Target, the ascorbate-specific PTS system EIIA component from Kocuria (possibly one domain of it): MAQLHELVTPESIRLDARAHDWRSAIRAAGKLLAKSGAGSPAFTKAMIKNVEEHGPYIVIAPGFAFAHAQAPDLVSRTAMSWARLKKPVKFGNADNDPVTLVAALASADSTQHIRAMRQLMSVVENQETRQQLETASNVDEFLAVLKRLNEW

Starting nanobody (VHH): EVQLVESGGGLVQPGGSLRLSCAASGRTFSKLGMAWYRQAPGKGRELVAGINVIGEIDYADSVKGRFTISRDNAKNTLYLQMNSLRPEDTAVYYCAAAYYLSLRPDLGLPEAFDYWGQGTLVTVSS

Co-folded model of the target and the binder:
């Protein structure tokens, strides 16, 4: 079973991402997925289209957006990226805006998607964990936080 | 935490109708993906109908055109309108929910749901 930290490489984490709006925030996370070989520009477009059609449902905790799309034909393997934004970005979610942290998940099958979501929900529900991710000084510290979630 | 309480089950004749309700407790009903599952004696649980957080609906083929899922966010209630009932619809019906379910395939996977009700029995018999 893939653990949350096993879906992420150092190359798929960016702690100083630039974004001026919610679309560019999703593109930043999508480019990291593409760089890892799991995503594509088409997959990034699908993630943006979901928000355009359904609103900012992906902002699931204060300051935190989880970008994803149901597009298994566009995904070759399950992988995750994380973009921490230099400046907060509003997505239009009254409860959780502004966003400073964007995770993106490319999922090759529904079972892996559900398991990744469950592990991610422990991040969502734990404000101390979110603060640790927001204040990590480097990628190794960021990854260490994700690894500790698997030891719960 | 979410508590789910089903009601509306009972005995009905073939061709009849029932409306099931699932009252949900909790502060963020609109952030729940929800579904109705059923379990006939000696069988596993199967999806009947589901609605995810973005409003996409999925029905089992066996109930399409006869059953309608809906929800009322003001009343924190999920509904299942069951029309043209058949004896094979006899089962215990369960309400299920999870926060932030955003994919239709998730609705058909029981492991996607964190919260389950106790069930309400529907018997279709003459």
């Amino acid at each position: 079973m893939a653990q949350l930290h096993e879906l992420v490489t150092p190359e798929s984490i960016r702690l100083d991402a630039r974004a001026h709006d919610w679309r560019s925030a999703i593109r930043a996370a999508g480019k990291l997925l593409a760089k890892s070989g799991a995503g594509s520009p088409a997959f990034t477009k699908a993630m943006i289209k979901n928000v355009e059609e359904h609103g900012p449902y992906i902002v699931i905790a204060p300051g935190f957006a989880f970008a994803h799309a149901q597009a298994p034909d566009l995904v070759s393997r399950t992988a995750m990226s994380w973009a921490r934004l230099k400046k907060p970005v509003k997505f239009g979610n009254a409860d959780n805006d502004p966003v400073t942290l964007v995770a993106a998940l490319a999922s090759a099958d529904s079972t892996q998607h559900i398991r990744a979501m469950r592990q991610l929900m422990s991040v969502v529900e734990n404000q101390e964990t979110r603060q640790q991710l927001e204040t990590a000084s480097n990628v190794d510290e960021f990854l260490a936080v994700l690894k500790r979630l698997n030891e719960w | 935490e979410v508590q789910l309480v089903e009601s509306g089950g009972g005995l009905v004749q073939p061709g009849g109708s029932l409306r099931l309700s699932c009252a949900a407790s909790g502060r963020t009903f609109s952030k729940l993906g929800m579904a109705w599952y059923r379990q006939a004696p000696g069988k596993g649980r199967e999806l009947v109908a589901g609605i995810n957080v973005i409003g996409e609906i999925d029905y089992a083929d066996s109930v399409k055109g006869r059953f309608t899922i809906s929800r009322d966010n003001a009343k924190n209630t999920l509904y299942l309108q069951m029309n043209s009932l058949r004896p094979e619809d006899t089962a215990v019906y369960y309400c299920a929910a999870a926060y932030y379910l955003s994919l239709r395939p998730d609705l058909g996977l029981p492991e996607a749901f964190d919260y389950w009700g106790q069930g309400t029995l529907v018997t279709v018999s003459s």

The site combines target loops carrying Y57, I60, H68 and Q70 with a helical stretch carrying H113, I114, M117, R118 and M121. The nanobody starts out meeting it mainly through CDR3, with I54 of CDR2 resting on target H54 and Y57. Numbering is sequential along each chain and follows no antibody scheme.

None of these binders has been made or tested, so structures and outcomes alike are predictions. Each step makes three swaps in the best design so far, called the template. Swapped residues are always the binder's, and lie in CDR3 unless noted.

Step 1 makes S102→Y, L103→Q and R104→P. S102 rests on target Y57 and hydrogen-bonds to H68, L103 lies against target H68, Q70 and H113, and R104 grazes Q70. With these swaps in place, the binder appears to underperform the template in predicted binding. No reliable pose emerges, so the cause is unclear, though rewriting three consecutive residues could reshape the loop.

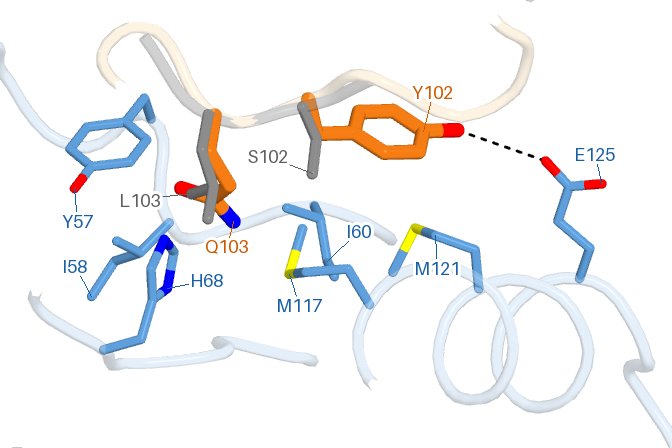
L103→Q and S102→Y near target Y57, I60 and H68, with the old binder overlaid on the new pose, old side chains gray, new ones orange and target residues blue. Only one of the repeated predictions is pictured each time, with dashes for its possible hydrogen bonds; the discussion ignores those that don't recur across predictions.

Step 2 combines K31→R in CDR1 with L103→H and R104→N. K31 and R104 only brush target N96 and Q70, respectively, while L103 sits against target H68, Q70 and H113. Modeling suggests that the binder loses affinity, and the template stands. The new contacts are too uncertain to explain the loss.

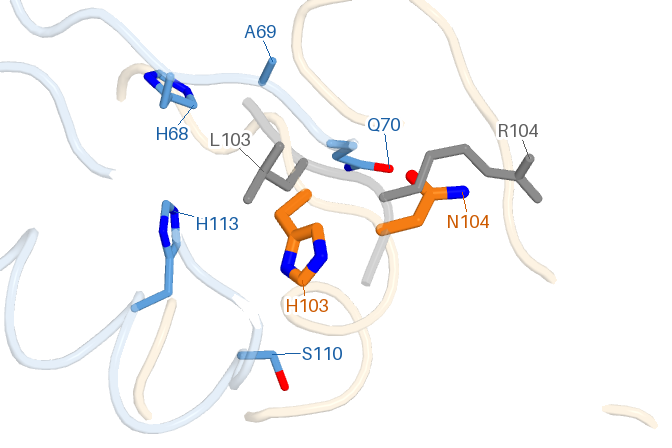
L103→H and R104→N beside target H68, Q70 and H113.

Step 3 makes Y99→N, L103→Q and D106→L. Y99 has no consistent partner, L103 contacts target H68, Q70 and H113, and D106 leans on target I114. With these swaps in place, predicted binding is stronger than for the template, and all three carry forward.

N99 now touches target M121. Q103 stays against target Q70 and H113 and adds a hydrogen bond to Q70. L106 covers target S110 and I114, while binder L109 lets go of I114. Leucine plausibly suits that nonpolar neighbor better than a charged aspartate does, but no swap can be credited alone.

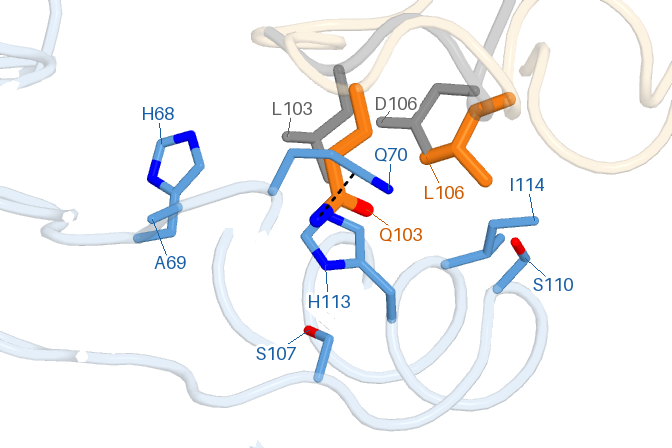
L103→Q and D106→L with target Q70, S110, H113 and I114.

Step 4 tries S102→N, E111→V and A112→Y. S102 hydrogen-bonds to target H68, E111 has a backbone hydrogen bond to target R118, and A112 sits on target I114. The change seems to hurt predicted binding badly and is dropped. The binder has no dependable placement, and one possibility is that tyrosine is too large for the alanine's space.

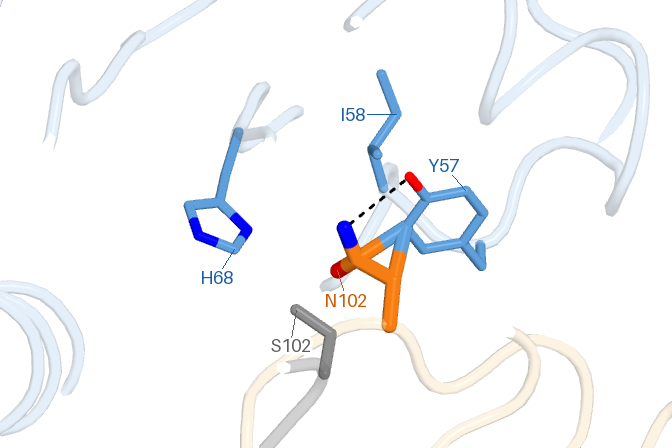
S102→N with target Y57, I58 and H68.

Step 5 makes Y100→M, L106→V and E111→Y. Y100 lies against target I60 and M121 and hydrogen-bonds to the I60 backbone. L106 touches target S110 and I114, and E111 has its backbone bond to target R118. With these swaps, the modeled binder appears to fall far short of the template. Its pose is unresolved, but methionine lacks tyrosine's ring and hydroxyl, and valine has less reach than leucine, either of which may contribute.

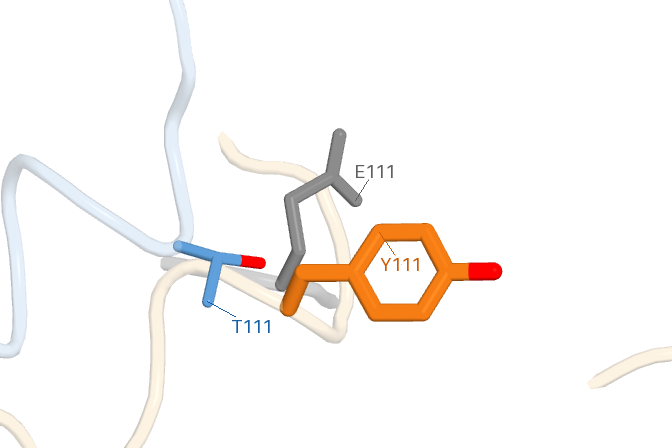
E111→Y near target T111, with the old binder overlaid on the new pose.

Step 6 brings Y100→N, A112→S and D114→G. Y100 contacts target I60 and M121, A112 touches target I114, and D114 forms a salt bridge with target R118. Modeling suggests a large loss of affinity, so the template stays. No clear pose results. Glycine cannot form the salt bridge, and the two polar replacements probably offer less to nonpolar partners.

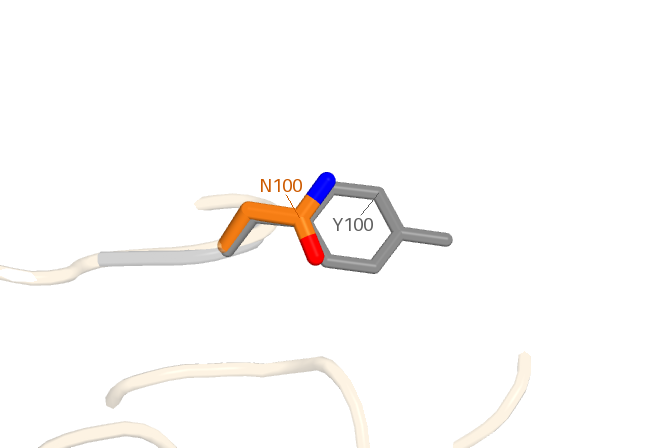
Y100→N, with the old binder overlaid on the new pose and no target residue close enough to draw.

Step 7 makes Y100→I, E111→W and A112→D. On the target, Y100 meets I60 and M121, E111 meets R118, and A112 meets I114. With these swaps in place, computed binding is far weaker than for the template. The new contacts cannot be trusted, though losing the tyrosine and putting a charge beside target I114 are both plausible costs.

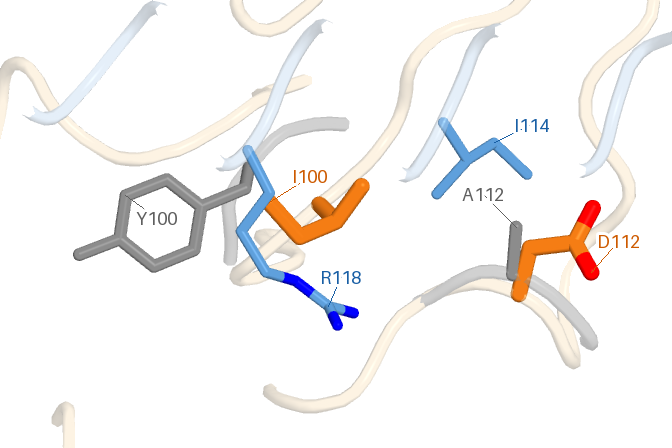
Y100→I and A112→D with target I114 and R118, the old binder overlaid on the new pose.

Step 8 tries N99→L, Y100→L and S102→P. N99 touches target M121, Y100 holds target I60 and M121, and S102 hydrogen-bonds to target H68. The change seems to hurt predicted binding and is not kept.

L99 still touches target M121, L100 lies among target Y57, I60, F66 and M117, and P102 rests on target Y57 and H68. Elsewhere, binder L109 regains target I114, binder Y115 hydrogen-bonds to target E125, and binder Q103 leaves target H113. The hydrogen bonds from positions 100 and 102 are gone, which suggests that nonpolar packing does not fully replace them.

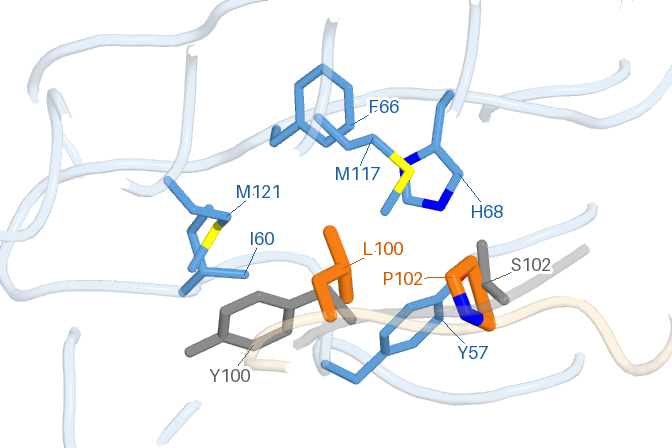
Y100→L and S102→P among target Y57, I60, F66, H68 and M117.

Step 9 makes Y100→F, E111→K and Y115→L. Y100 bonds to the backbone of target I60, E111 has its backbone bond to target R118, and Y115 has no lasting contact. With these swaps, the binder appears to trail the template by a wide margin in predicted binding, and its placement is uncertain. Phenylalanine lacks only the hydroxyl, but lysine also brings positive charge near R118, so the hydroxyl's worth is not isolated.

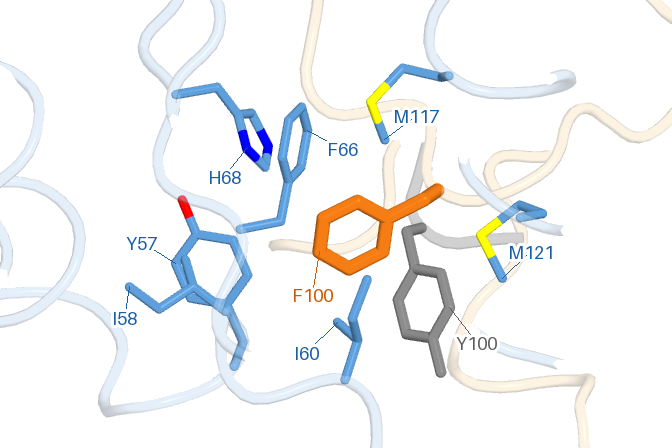
Y100→F with target I60, F66, H68 and M121.

Step 10 combines Y100→W, Q103→N and A112→L. Y100 sits on target I60 and M121, Q103 bonds to target Q70 and touches H113, and A112 meets target I114. Modeling suggests that affinity drops steeply, and the template is unchanged. Without a credible pose, crowding at 100 and 112 and a shorter reach at 103 are only guesses.

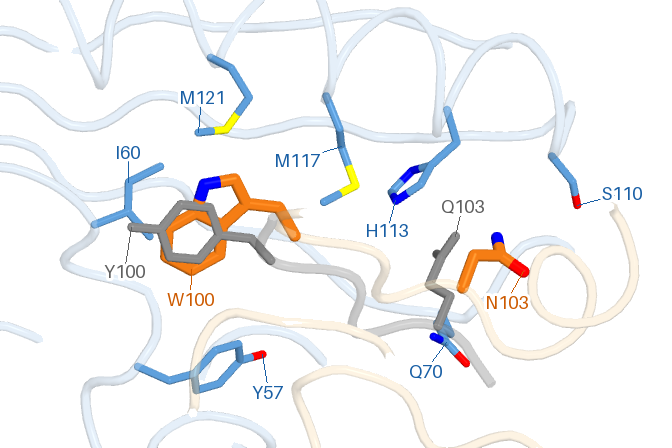
Y100→W and Q103→N with target I60, Q70, H113 and M121.

Step 11 makes N99→L, Y100→G and L106→Y. N99 and Y100 share target M121, Y100 also holds target I60, and L106 covers target S110 and I114. With these swaps in place, binding is expected to be far weaker than for the template. No pose is well supported. Glycine removes the whole side chain at 100 and may also loosen the loop.

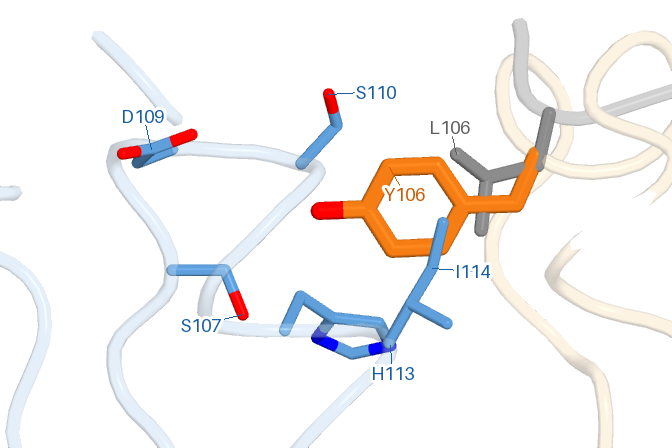
L106→Y beside target S110, H113 and I114.

Step 12 combines K31→L in CDR1 with S102→Y and R104→P. K31 grazes target N96, S102 hydrogen-bonds to target H68, and R104 has no regular partner. The change seems to help predicted binding greatly, and this design becomes the template.

L31 settles on target I60 and M121, a nonpolar pair well suited to leucine. Y102 lies against target H68 and H113 with a backbone hydrogen bond to Q70, and P104 rests on Q70 as binder Q103 stops doing so. Binder Y100 gives up target M121 and the I60 backbone bond, gaining contact with F66 and a hydrogen bond to H68. Binder R27 reaches target E125.

The gain may come from CDR1 and CDR3 sharing the site in a new way. The step 1 design also has Y102, Q103 and P104, so their value apparently depends on one or more of L31, N99 and L106.

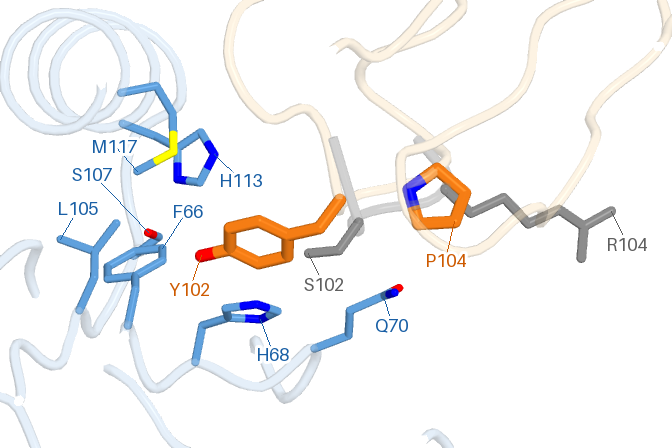
S102→Y and R104→P with target F66, H68, Q70 and H113.

Step 13 makes Y100→A, Y102→F and L106→T. Y100 nestles among target I60, F66, H68 and M117, Y102 engages target H68, H113 and Q70, and L106 now only skims target S110 and H113. With these swaps, the modeled binder appears to do far worse than the template. Its contacts are unresolved, but emptying the space that Y100 fills is a likely cost.

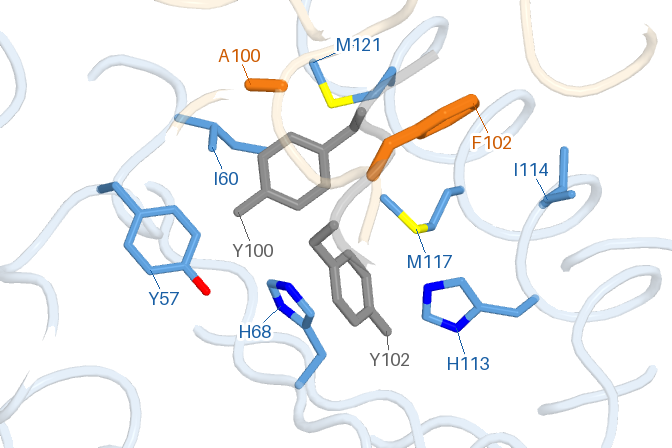
Y102→F and Y100→A with target I60, H68, H113 and M117.

Step 14 tries L31→I in CDR1, Q103→Y and E111→W. L31 rests on target I60 and M121, Q103 touches target H113, and E111 now just brushes target I114 and R118. Modeling suggests that the binder loses much of its affinity, and the swaps are discarded. There is no firm pose to show whether isoleucine's different branching or the added aromatic bulk is responsible.

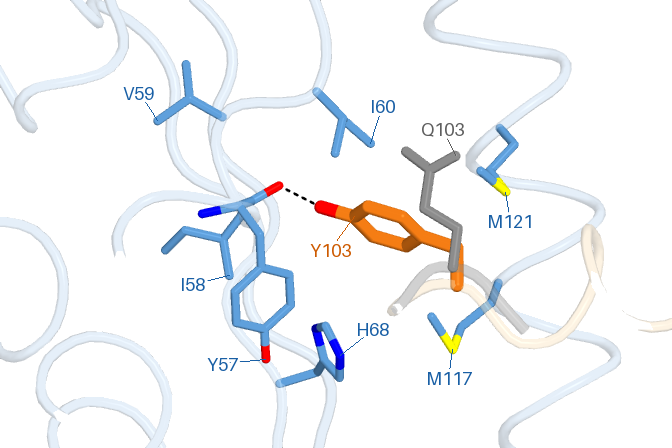
Q103→Y near target Y57, I60 and H68, with the old binder overlaid on the new pose.

Step 15 makes R27→Y in CDR1, I54→R in CDR2 and E111→M. R27 forms a salt bridge with target E125, I54 lies on target H54 and Y57, and E111 skims target I114 and R118. With these swaps in place, predicted binding is far weaker than for the template. The pose is uncertain, though losing a charge pair and putting arginine at a packing position could both matter.

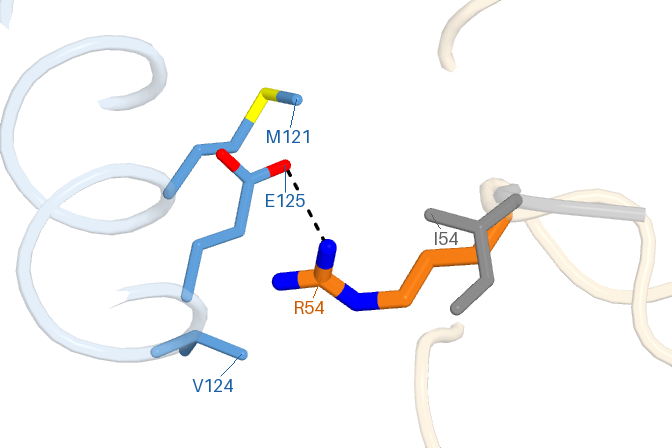
I54→R near target M121, V124 and E125, with the old binder overlaid on the new pose.

Step 16 combines R27→H in CDR1 with P104→Q and A112→W. The old residues meet target E125, Q70 and I114, respectively. The change seems to hurt computed binding severely, so the template stays. No trustworthy pose is found. Possible reasons are that mostly neutral histidine replaces arginine's charge poorly, glutamine lacks proline's rigidity, and tryptophan needs too much room.

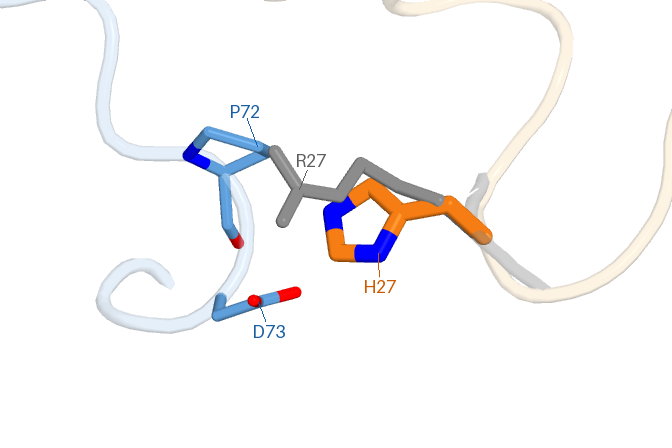
R27→H near target P72 and D73, with the old binder overlaid on the new pose.

Step 17 makes Y102→V, E111→R and D114→G. Y102 engages target H68, H113 and Q70, E111 grazes target I114 and R118, and D114 pairs with R118. With these swaps, the binder appears to fall well behind the template, with far weaker predicted binding and no settled pose. Removing two acids and adding an arginine probably makes the loop a poor neighbor for R118, and valine offers less surface than tyrosine.

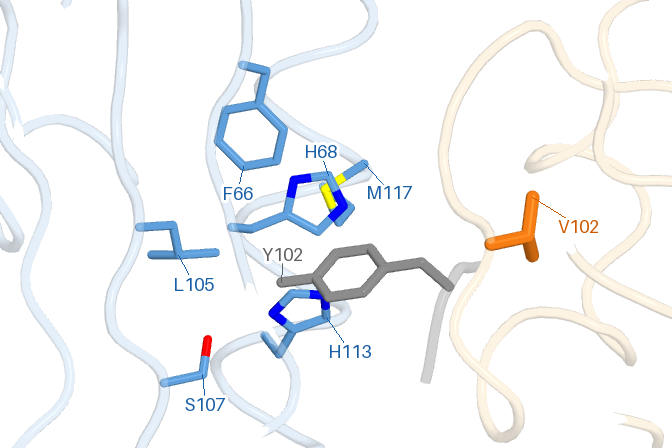
Y102→V with target F66, H68, H113 and M117.

Step 18 tries V53→I in CDR2, Y102→P and Q103→R. V53 lightly touches target Y57, Y102 meets target H68, H113 and Q70, and Q103 leans on H113. Modeling suggests a large loss of affinity, and the template stands. The new contacts are too uncertain to explain it, though proline removes the aromatic ring and may distort the backbone near target Q70.

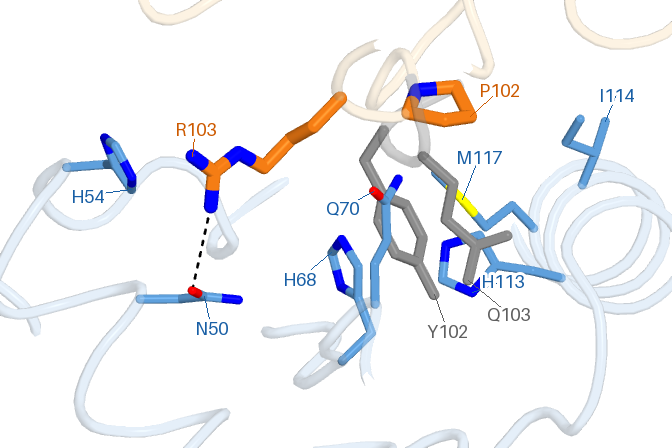
Y102→P and Q103→R with target H68, Q70 and H113.

The best design overall comes from step 12 and carries K31→L, Y99→N, S102→Y, L103→Q, R104→P and D106→L. It is predicted to bind far better than the starting nanobody, and its interface is modeled with moderate confidence.

Its sequence: EVQLVESGGGLVQPGGSLRLSCAASGRTFSLLGMAWYRQAPGKGRELVAGINVIGEIDYADSVKGRFTISRDNAKNTLYLQMNSLRPEDTAVYYCAAANYLYQPPLLGLPEAFDYWGQGTLVTVSS

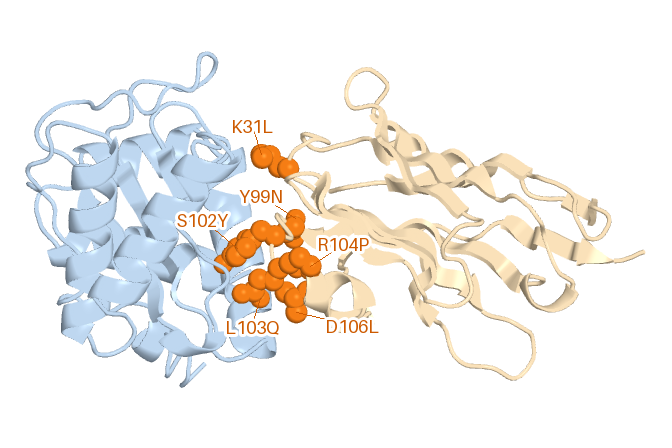
The whole final complex, with the target pale blue, the binder pale orange and side chains that differ from the start as orange spheres.

Against this target, the predictions favor two tyrosines at the center of the binder's interface. Y100 fits among target I60, F66, H68 and M117 and hydrogen-bonds to H68, while Y102 lies on target H68 and H113. Around them, the favored residues are leucine at 31 for target I60 and M121, isoleucine at 54 for H54 and Y57, asparagine at 99 for M121, glutamine at 103 for H113, proline at 104 for Q70 and a small alanine at 112 for I114. Polar partners complete the interface, with binder R27 and D114 forming salt bridges to target E125 and R118, and binder E56 hydrogen-bonding to target Q70.

The predictions disfavor designs that replace Y100, put larger or polar side chains at 112, or remove either salt bridge. Every design that replaces E111 also fares much worse, although its final contacts are slight. Because swaps always come in threes, these preferences describe residues in combination, and the same CDR3 sequence at 102 to 104 can be favored in one setting and disfavored in another.